The target is the bacterial small ribosomal subunit protein uS8: MAHTDPIADMLTRIRNGAQRKKTSISFPASKLKLDVVRLLKEHGFVSSYEITEQDKKHTVTISLAMDGKRPVINGLDRISKPGQRSYVAVDELKHYRKRNHLTIISTSSGVMSTFQAIQNKTGGELICTIW

The starting design is a helical minibinder of 86 residues: DEVLRRELHKAARAMPELAGWIFPRGNAIIQDLLAERDRLGNEEMVERAERQMYEFLRAEGESDESARRAGRLIREAFEEYLRETQ

Predicted complex (target, then binder):
Amino acid sequence: MAHTDPIADMLTRIRNGAQRKKTSISFPASKLKLDVVRLLKEHGFVSSYEITEQDKKHTVTISLAMDGKRPVINGLDRISKPGQRSYVAVDELKHYRKRNHLTIISTSSGVMSTFQAIQNKTGGELICTIW
Amino acid sequence: DEVLRRELHKAARAMPELAGWIFPRGNAIIQDLLAERDRLGNEEMVERAERQMYEFLRAEGESDESARRAGRLIREAFEEYLRETQ
């Protein structure tokens, strides 16, 4: 049951690490997790990340972007859950855009921010929001 | 990094409605450009920083005027950083 939402597990590790002011956090890799990490780096929440392989198992280690001694990330929320998938049509995406917040959506064209999805005229499943 | 941090906070205070983008994204932009300083001169670095912040904010849905202003603030922060550290 605890492993039915690997994105929630990743976000919890990041949230806990940020609260404890850790500079790095590790978790098992997946394509969706790496796409989320890429967006975190592009938006300045993650400073770097590294993928390591041992016995065909891949681990992601991310370095949190820092403002002095505290992480830049202020919060993270999981939007879709296994029992409550949140598909949003393109016409509704503007309601999920918020200044200074990265809202991530999984679309048929890939994982992107909600504004990128608006530009690409595609809806999708809302994943999480970071600020 | 204390000088850059100070200048980025000044930029964020000048546009508090976008502070959550200006500091994290501005810092990332400037750090990436500084990693290429052997290839780029100071003027090229500050011009790219301004353009990259502008393009990022336009891609995130900000108006032309807001993106231009934030871009200039990042350029000014970078210029001051370069003056103080060189």
């Amino acid at each position: 049951m605890a492993h039915t939402d690997p994105i929630a597990d990743m976000l919890t590790r990041i949230r806990n690490g940020a609260q404890r002011k850790k500079t790095s956090i590790s978790f098992p890799a997946s394509k969706l997790k790496l796409d989320v990490v890429r967006l975190l780096k592009e938006h300045g929440f993650v400073s770097s990340y590294e993928i390591t392989e041992q016995d065909k198992k891949h681990t992601v280690t991310i370095s949190l972007a820092m403002d002095g001694k505290r992480p830049v990330i202020n919060g993270l929320d999981r939007i879709s859950k296994p029992g409550q998938r949140s598909y949003v049509a393109v016409d509704e995406l503007k309601h999920y855009r918020k200044r200074n917040h990265l809202t991530i959506i999984s679309t048929s064209s890939g994982v992107m921010s909600t504004f990128q999805a608006i530009q690409n005229k595609t809806g999708g499943e809302l994943i999480c929001t970071i600020w | 990094d204390e000088v850059l941090r100070r200048e980025l906070h000044k930029a964020a205070r000048a546009m508090p409605e976008l502070a959550g983008w200006i500091f994290p994204r501005g810092n990332a932009i400037i750090q990436d450009l500084l990693a290429e300083r052997d290839r780029l001169g100071n003027e090229e670095m500050v011009e790219r920083a301004e353009r990259q912040m502008y393009e990022f904010l336009r891609a995130e849905g900000e108006s032309d005027e807001s993106a231009r202003r934030a871009g200039r603030l990042i350029r000014e922060a970078f210029e001051e950083y370069l003056r103080e550290t060189q």

The site on the target comprises a helix end and loop from Lys41 to Phe45, a loop bearing Asp67, Gly68 and Val72, another around Arg99 and Asn100, and a patch from Ser113 to Gln119. Every structure and binding outcome here is predicted, and none is measured. Each variant is built on, and compared with, the best design so far, called the template.

## Variant 1: positions 5 and 17

Arg5→His + Glu17→Pro replaces a first-helix arginine that forms a salt bridge with target Asp67 and rests against Gly68, and a loop glutamate whose backbone hydrogen-bonds to target Asn100. The predicted interaction loses much of its strength against the template. The binder cannot be placed reliably. Histidine may be a poor partner for the aspartate, or proline may distort the loop.

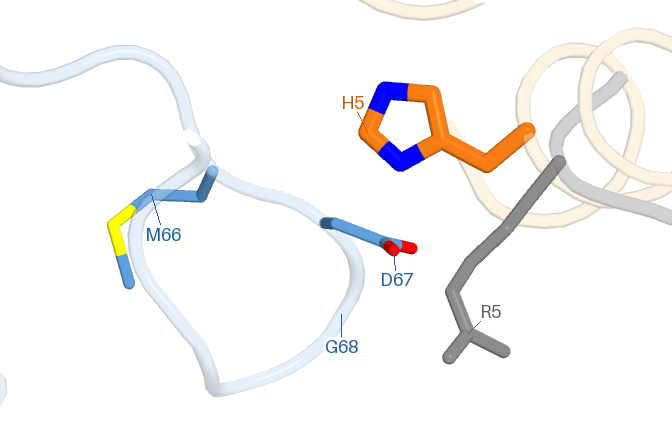
Arg5→His beside target Met66, Asp67 and Gly68, with the old side chain gray, the new one orange and target residues blue. Here and below, any dashes link polar atoms that lie close in one sampled model; a bond that most other predictions lack is treated as absent in the text.

## Variant 2: positions 5 and 9

Arg5→Ile + His9→Ile changes the first-helix residues that hold target Asp67 by a salt bridge and a hydrogen bond, respectively. With these introduced, computed affinity falls sharply. No dependable complex emerges, plausibly because isoleucine offers the carboxylate neither a countercharge nor a donor.

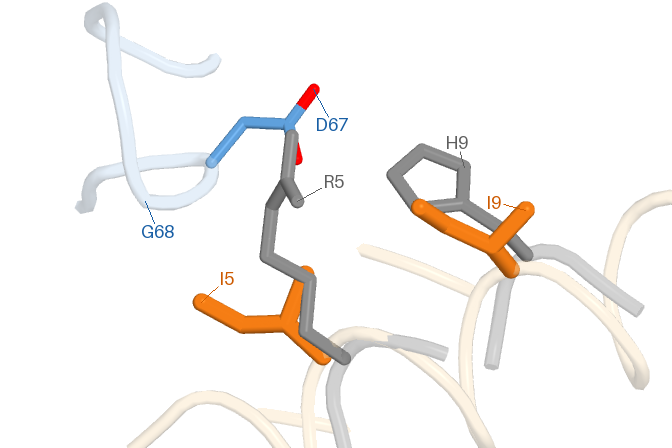
Arg5→Ile + His9→Ile with target Asp67 and Gly68.

## Variant 3: positions 25 and 60

In Arg25→Asn + Glu60→Leu, the second-helix arginine lies against target Glu42 and bonds to its backbone, while the third-helix glutamate hydrogen-bonds to target His43 and Ser113. The pair is predicted to make a far poorer binder. Its placement is uncertain. Leucine cannot reproduce the glutamate's bonds, though either change could be responsible.

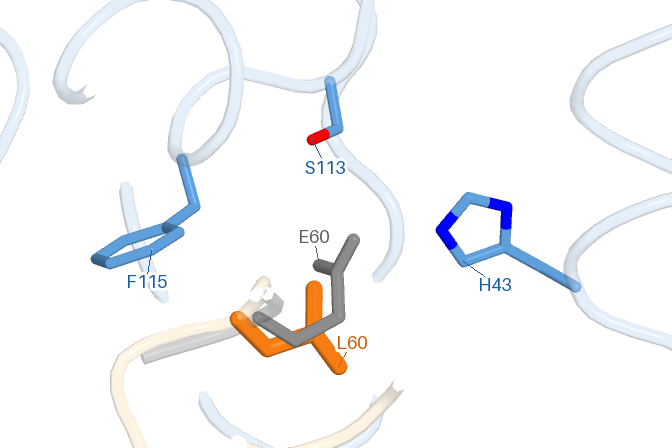
Glu60→Leu, overlaid on the template's pose, near target His43, Ser113 and Phe115.

## Variant 4: positions 21 and 23

Trp21→Tyr + Phe23→Tyr alters two second-helix aromatics. Trp21 contacts target His43, Phe45, Asn100, His101 and Leu102, with a backbone bond to Asn100, while Phe23 meets target Asp67 and Val72. The modelled interaction is much weaker than the template's. No binding mode is well defined. A hydroxyl at position 23 might be awkward beside Val72, but this pair cannot separate the two changes.

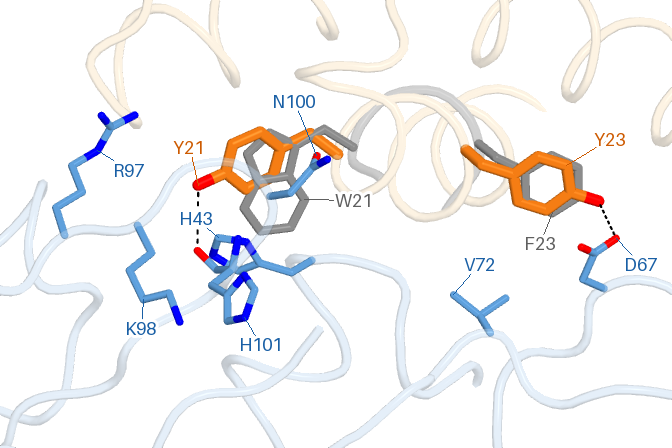
Trp21→Tyr + Phe23→Tyr among target His43, Asp67, Val72, Asn100 and His101.

## Variant 5: positions 21 and 60

Trp21→Gln + Glu60→Leu replaces the ring lying between target His43 and the Asn100 loop, and the glutamate bonded to target His43 and Ser113. Expected affinity drops steeply. The binder finds no convincing position, perhaps because it gives up aromatic packing and polar bonds around the same histidine.

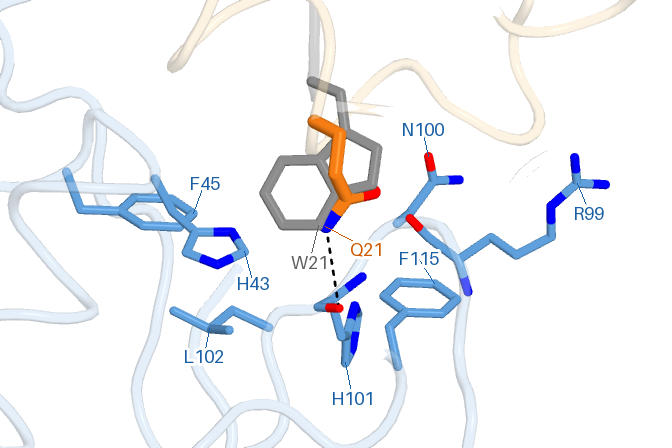
Trp21→Gln with target His43, Phe45 and Arg99 through Leu102.

## Variant 6: positions 18 and 56

Leu18→Asn + Phe56→Tyr changes a loop leucine resting on target Arg99 and a third-helix ring resting on target His43. The result is predicted to bind far less well than the template. Its contacts cannot be read with confidence. Both changes add polarity where nonpolar packing may be preferred.

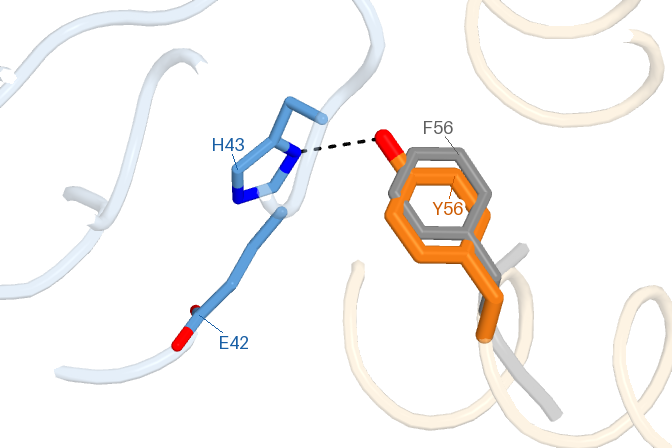
Phe56→Tyr beside target Glu42 and His43.

## Variant 7: positions 61 and 62

Gly61→Glu + Glu62→Tyr falls in the loop after the third helix, where Gly61 grazes target Arg97 and Phe115, and Glu62 forms a salt bridge with target Arg99. The computed interaction weakens greatly. No reliable arrangement is found. The loop may need glycine's flexibility, or may lack room for a bulky ring.

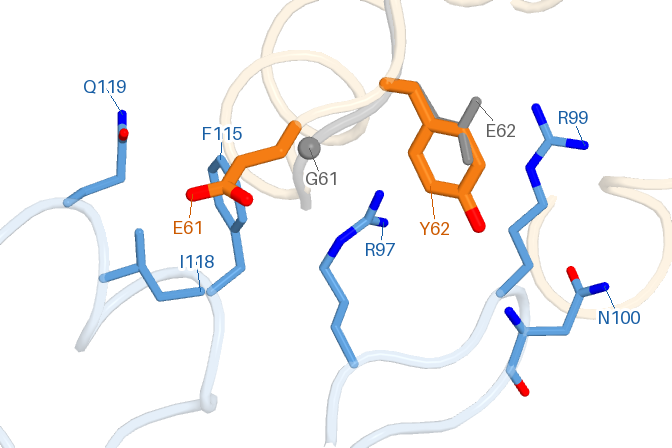
Gly61→Glu + Glu62→Tyr, overlaid on the template's pose, near target Arg97, Arg99 and Phe115.

## Variant 8: positions 25 and 58

Arg25→Ile + Arg58→Lys replaces the arginine bonded to the backbone of target Glu42 and a third-helix arginine that only brushes target Phe115. Predicted affinity falls a long way, and the starting design remains the template. The docking is unresolved. Isoleucine's inability to hydrogen-bond through its side chain is one possible cause.

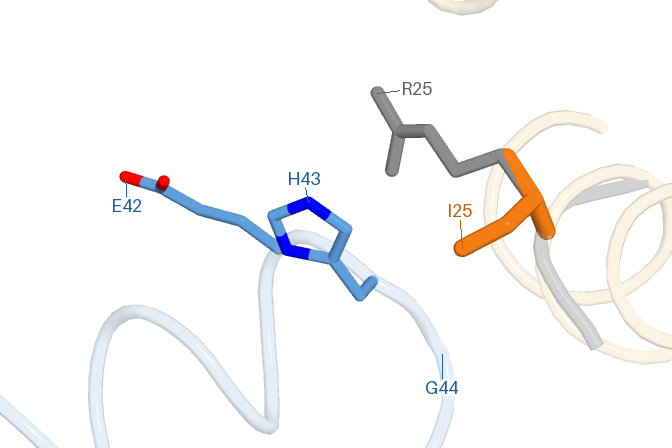
Arg25→Ile, overlaid on the template's pose, beside target Glu42, His43 and Gly44.

## Variant 9: positions 17 and 24

Glu17→Ser + Pro24→Arg changes the loop residue whose backbone bonds to target Asn100 and a second-helix proline lying against target Gly44 and Val72. The pair is predicted to make a better binder, and it becomes the template.

Ser17 keeps the backbone bond and now touches and hydrogen-bonds to target Arg99. Arg24 retains the proline's contacts, reaches target Phe45 and bonds to the backbone of Asn100. Its long side chain probably helps by bridging separate parts of the site, and removing proline may steady the helix, but neither change is tested alone.

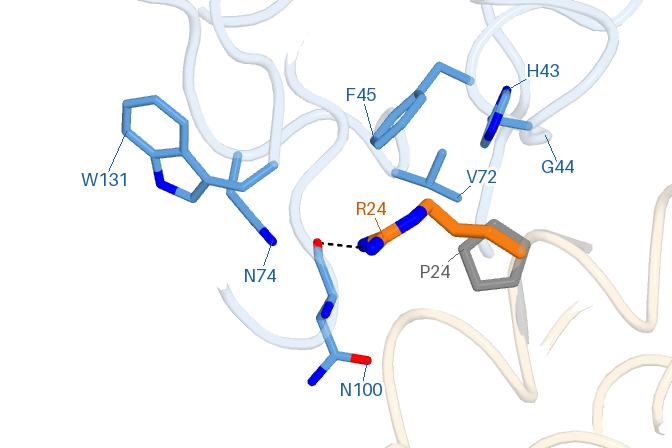
Pro24→Arg among target Gly44, Phe45, Val72 and Asn100.

## Variant 10: positions 17 and 28

Ser17→Leu + Ala28→Glu replaces the serine engaging target Arg99 and Asn100, and a second-helix alanine just within reach of target Gly44. The modelled interaction loses strength against the template.

Leu17 keeps only the backbone bond to Asn100. Glu28 settles against Gly44, and both it and binder Asp32 form salt bridges with target Lys41. These ion pairs may add too little to offset the lost Arg99 contact.

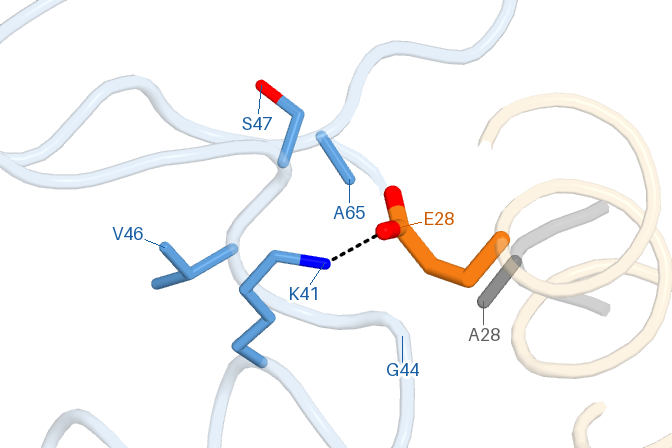
Ala28→Glu near target Lys41 and Gly44.

## Variant 11: positions 20 and 25

Gly20→Tyr + Arg25→Lys changes a second-helix glycine whose backbone bonds to target Asn100, and an arginine that in this template only skims target Glu42. Computed affinity holds about steady, and the changes are not carried forward.

Tyr20 keeps the bond and leans on Asn100, while Lys25 bonds to the Glu42 backbone. Binder Asp32 pairs with target Lys41, and binder Glu60 meets target His43. However, binder Trp21 trades target His43, Phe45 and His101 for Arg99, so gains and losses may cancel.

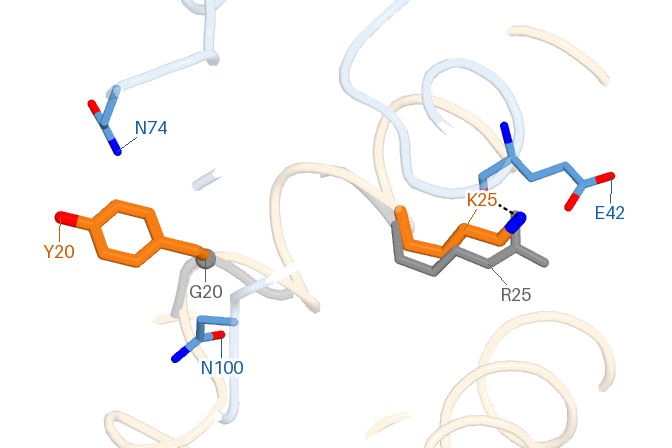
Gly20→Tyr + Arg25→Lys with target Glu42, Asn74 and Asn100.

## Variant 12: positions 60 and 62

Glu60→Lys + Glu62→Lys reverses the charges of a glutamate now resting on target Phe115 and another paired with target Arg99. This is predicted to leave a much poorer binder. No trustworthy complex forms, and repulsion between the lysines and Arg99 is a plausible reason.

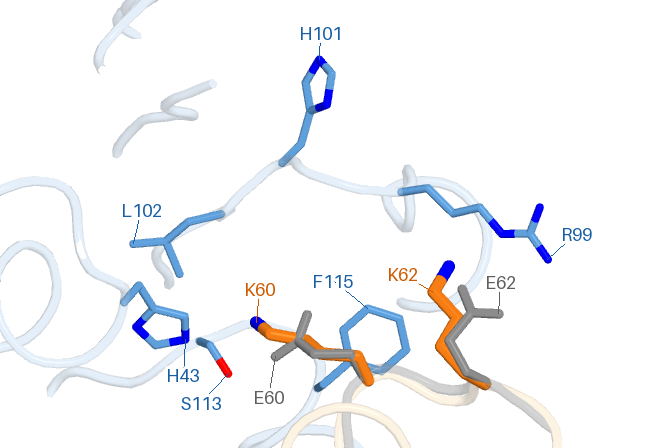
Glu60→Lys + Glu62→Lys, overlaid on the template's pose, near target His43, Arg99, Ser113 and Phe115.

## Variant 13: positions 21 and 31

Trp21→Tyr + Gln31→Asn replaces the large ring contacting target His43, Phe45 and Asn100 through Leu102, and a second-helix glutamine with no lasting target contact. The predicted interaction gains strength, making this the new template.

Tyr21 lies against target Arg99 and Asn100, keeps its own backbone bond to Asn100 and adds a bond to that residue's backbone. Asn31 still has no steady partner. Binder Asp32 gains a salt bridge with target Lys41, and binder Glu60 meets target His43 and bonds to Ser113. The smaller ring may let the binder seat better, although Asn31 could contribute indirectly. Tyrosine's acceptance here casts suspicion on Phe23→Tyr in variant 4, though that template differs.

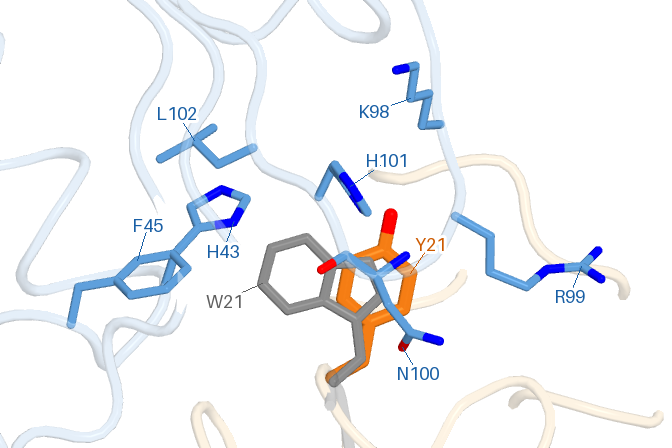
Trp21→Tyr among target His43, Phe45, Arg99, Asn100 and His101.

## Variant 14: positions 59 and 62

Ala59→Arg + Glu62→Ser changes a third-helix alanine lightly touching target Phe115, Gln116 and Gln119, and the glutamate paired with target Arg99. With these introduced, modelled affinity rises, and both enter the template.

The backbones of binder Arg58 and Arg59 now hydrogen-bond to Gln119. Ser62 has no stable contact, and binder Glu60 loses a backbone bond to target Arg97. The salt bridge from position 62 thus appears dispensable here. Because the new bonds use the binder's backbone, the benefit may come from how the helix end sits.

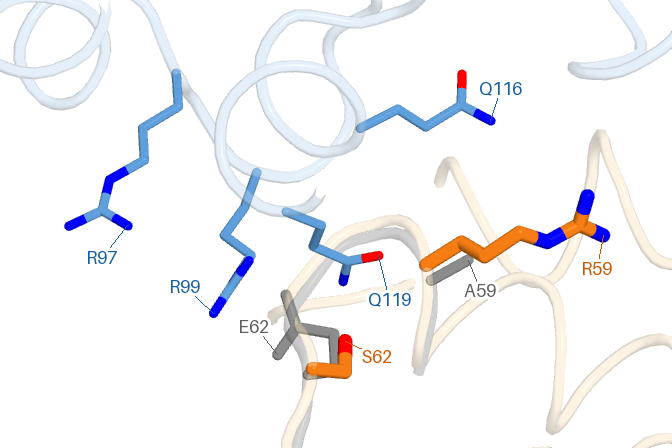
Ala59→Arg + Glu62→Ser with target Arg97, Arg99, Gln116 and Gln119.

## Variant 15: positions 56 and 62

Phe56→Tyr + Ser62→Val alters the ring against target His43 and a loop serine without a regular partner. The pair is expected to make a far poorer binder than the template.

Tyr56 stays against His43 and adds a hydrogen bond to it, while Val62 grazes target Arg99. These contacts do not explain the loss. Tyr56 also appears in variant 6, which makes it suspect without isolating it.

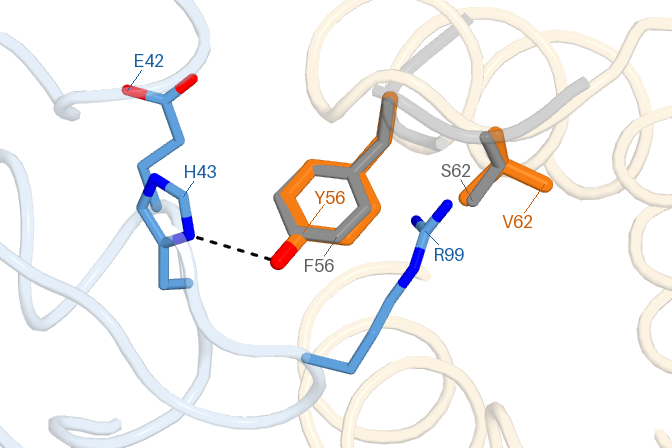
Phe56→Tyr + Ser62→Val with target Glu42, His43 and Arg99.

## Variant 16: positions 18 and 24

Leu18→Lys + Arg24→Asn replaces the leucine on target Arg99 and the arginine spanning target Gly44, Phe45, Val72 and the Asn100 backbone. The computed interaction loses a great deal of strength. The binder has no clear placement. Asparagine is probably too short for that span, and lysine may repel Arg99.

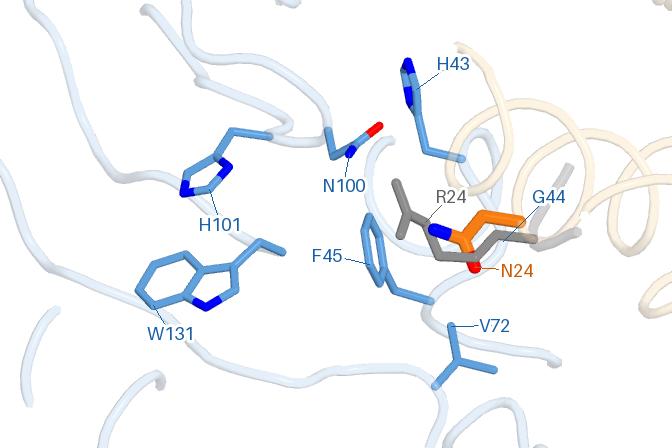
Arg24→Asn among target Gly44, Phe45, Val72 and Asn100.

## Variant 17: positions 5 and 58

Arg5→Val + Arg58→Gln changes the arginine paired with target Asp67 and the one whose backbone bonds to target Gln119. Predicted affinity drops sharply.

Val5 makes only glancing contact with target Asp67 and Gly68. Gln58 keeps its backbone bond, but binder Arg59 loses its own to Gln119. The missing salt bridge is a likely cause, consistent with variants 1 and 2, though Arg5 is never changed alone.

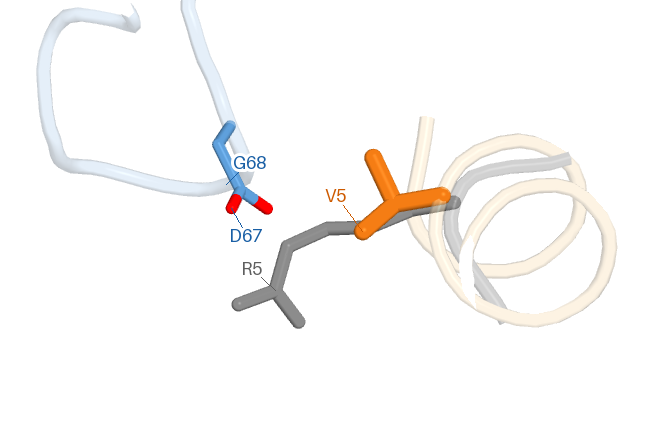
Arg5→Val beside target Asp67 and Gly68.

## Variant 18: positions 27 and 60

Asn27→Asp + Glu60→Ile replaces a second-helix asparagine that brushes target Met66, and the glutamate that lies against target His43 and bonds to Ser113. The variant is predicted to bind far more weakly than the template. Its pose is unreliable. Isoleucine cannot supply the bond to Ser113, and the new charge at position 27 may also carry a cost.

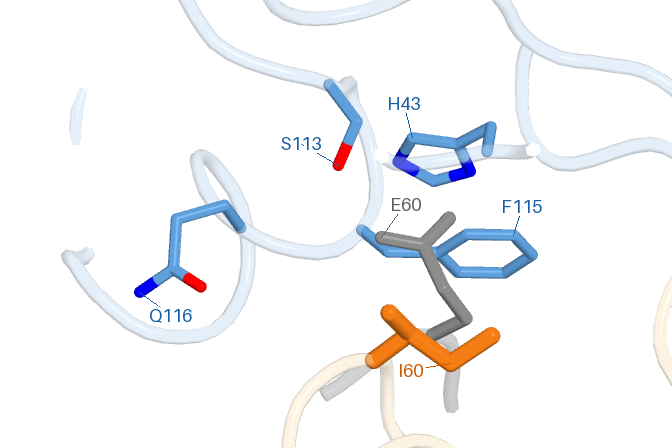
Glu60→Ile near target His43, Ser113, Phe115 and Gln116.

## The resulting design

The best design overall is variant 14, which carries Glu17→Ser + Trp21→Tyr + Pro24→Arg + Gln31→Asn + Ala59→Arg + Glu62→Ser. It is predicted to bind far better than the start, with a confidently modelled interface.

Its sequence is: DEVLRRELHKAARAMPSLAGYIFRRGNAIINDLLAERDRLGNEEMVERAERQMYEFLRREGSSDESARRAGRLIREAFEEYLRETQ

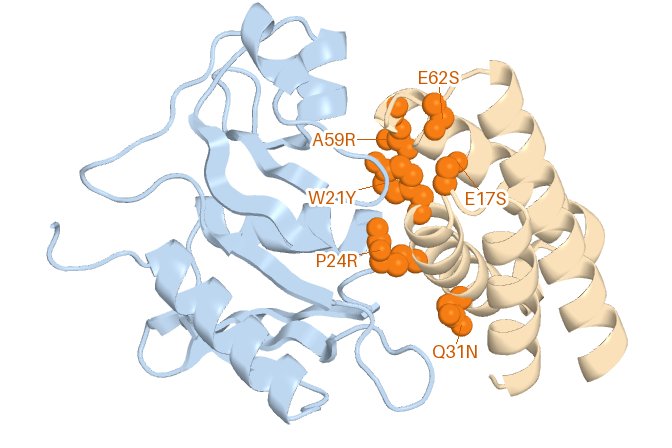
The whole final complex, with the target pale blue, the binder pale orange and side chains that differ from the start as orange spheres.

## What the target wants

The predictions favor a binder whose second helix spans the target's Gly44, Val72 and Asn100 loops, with the flanking helices holding either side. All changes come in pairs, so preferences at single positions are inferences.

At the centre, the favored binder has a long hydrogen-bond donor, Arg24, and an aromatic, Tyr21, both reaching the backbone of target Asn100. The backbones of binder positions 17, 20 and 21 also hold that asparagine. Nonpolar side chains appear to suit binder Leu18, Phe23 and Phe56, which face target Arg99, Val72 and His43, respectively.

On one flank, the models favor a positive charge and a hydrogen-bond partner, Arg5 and His9, for target Asp67. On the other, they favor Glu60 beside target His43 and Ser113, and a helix end presenting the backbone of positions 58 and 59 to target Gln119. Binder Asp32 pairs with target Lys41, and either arginine or lysine at position 25 can reach the backbone of target Glu42. A small serine is acceptable at position 62.

The predictions argue against replacing Arg5, putting hydrophobic or positive residues at position 60, shortening Arg24, adding polarity at positions 18, 23 or 56, and placing proline or leucine at position 17. An added salt bridge or hydrogen bond does not by itself ensure stronger predicted binding, so each is best weighed against what the rest of the interface gives up.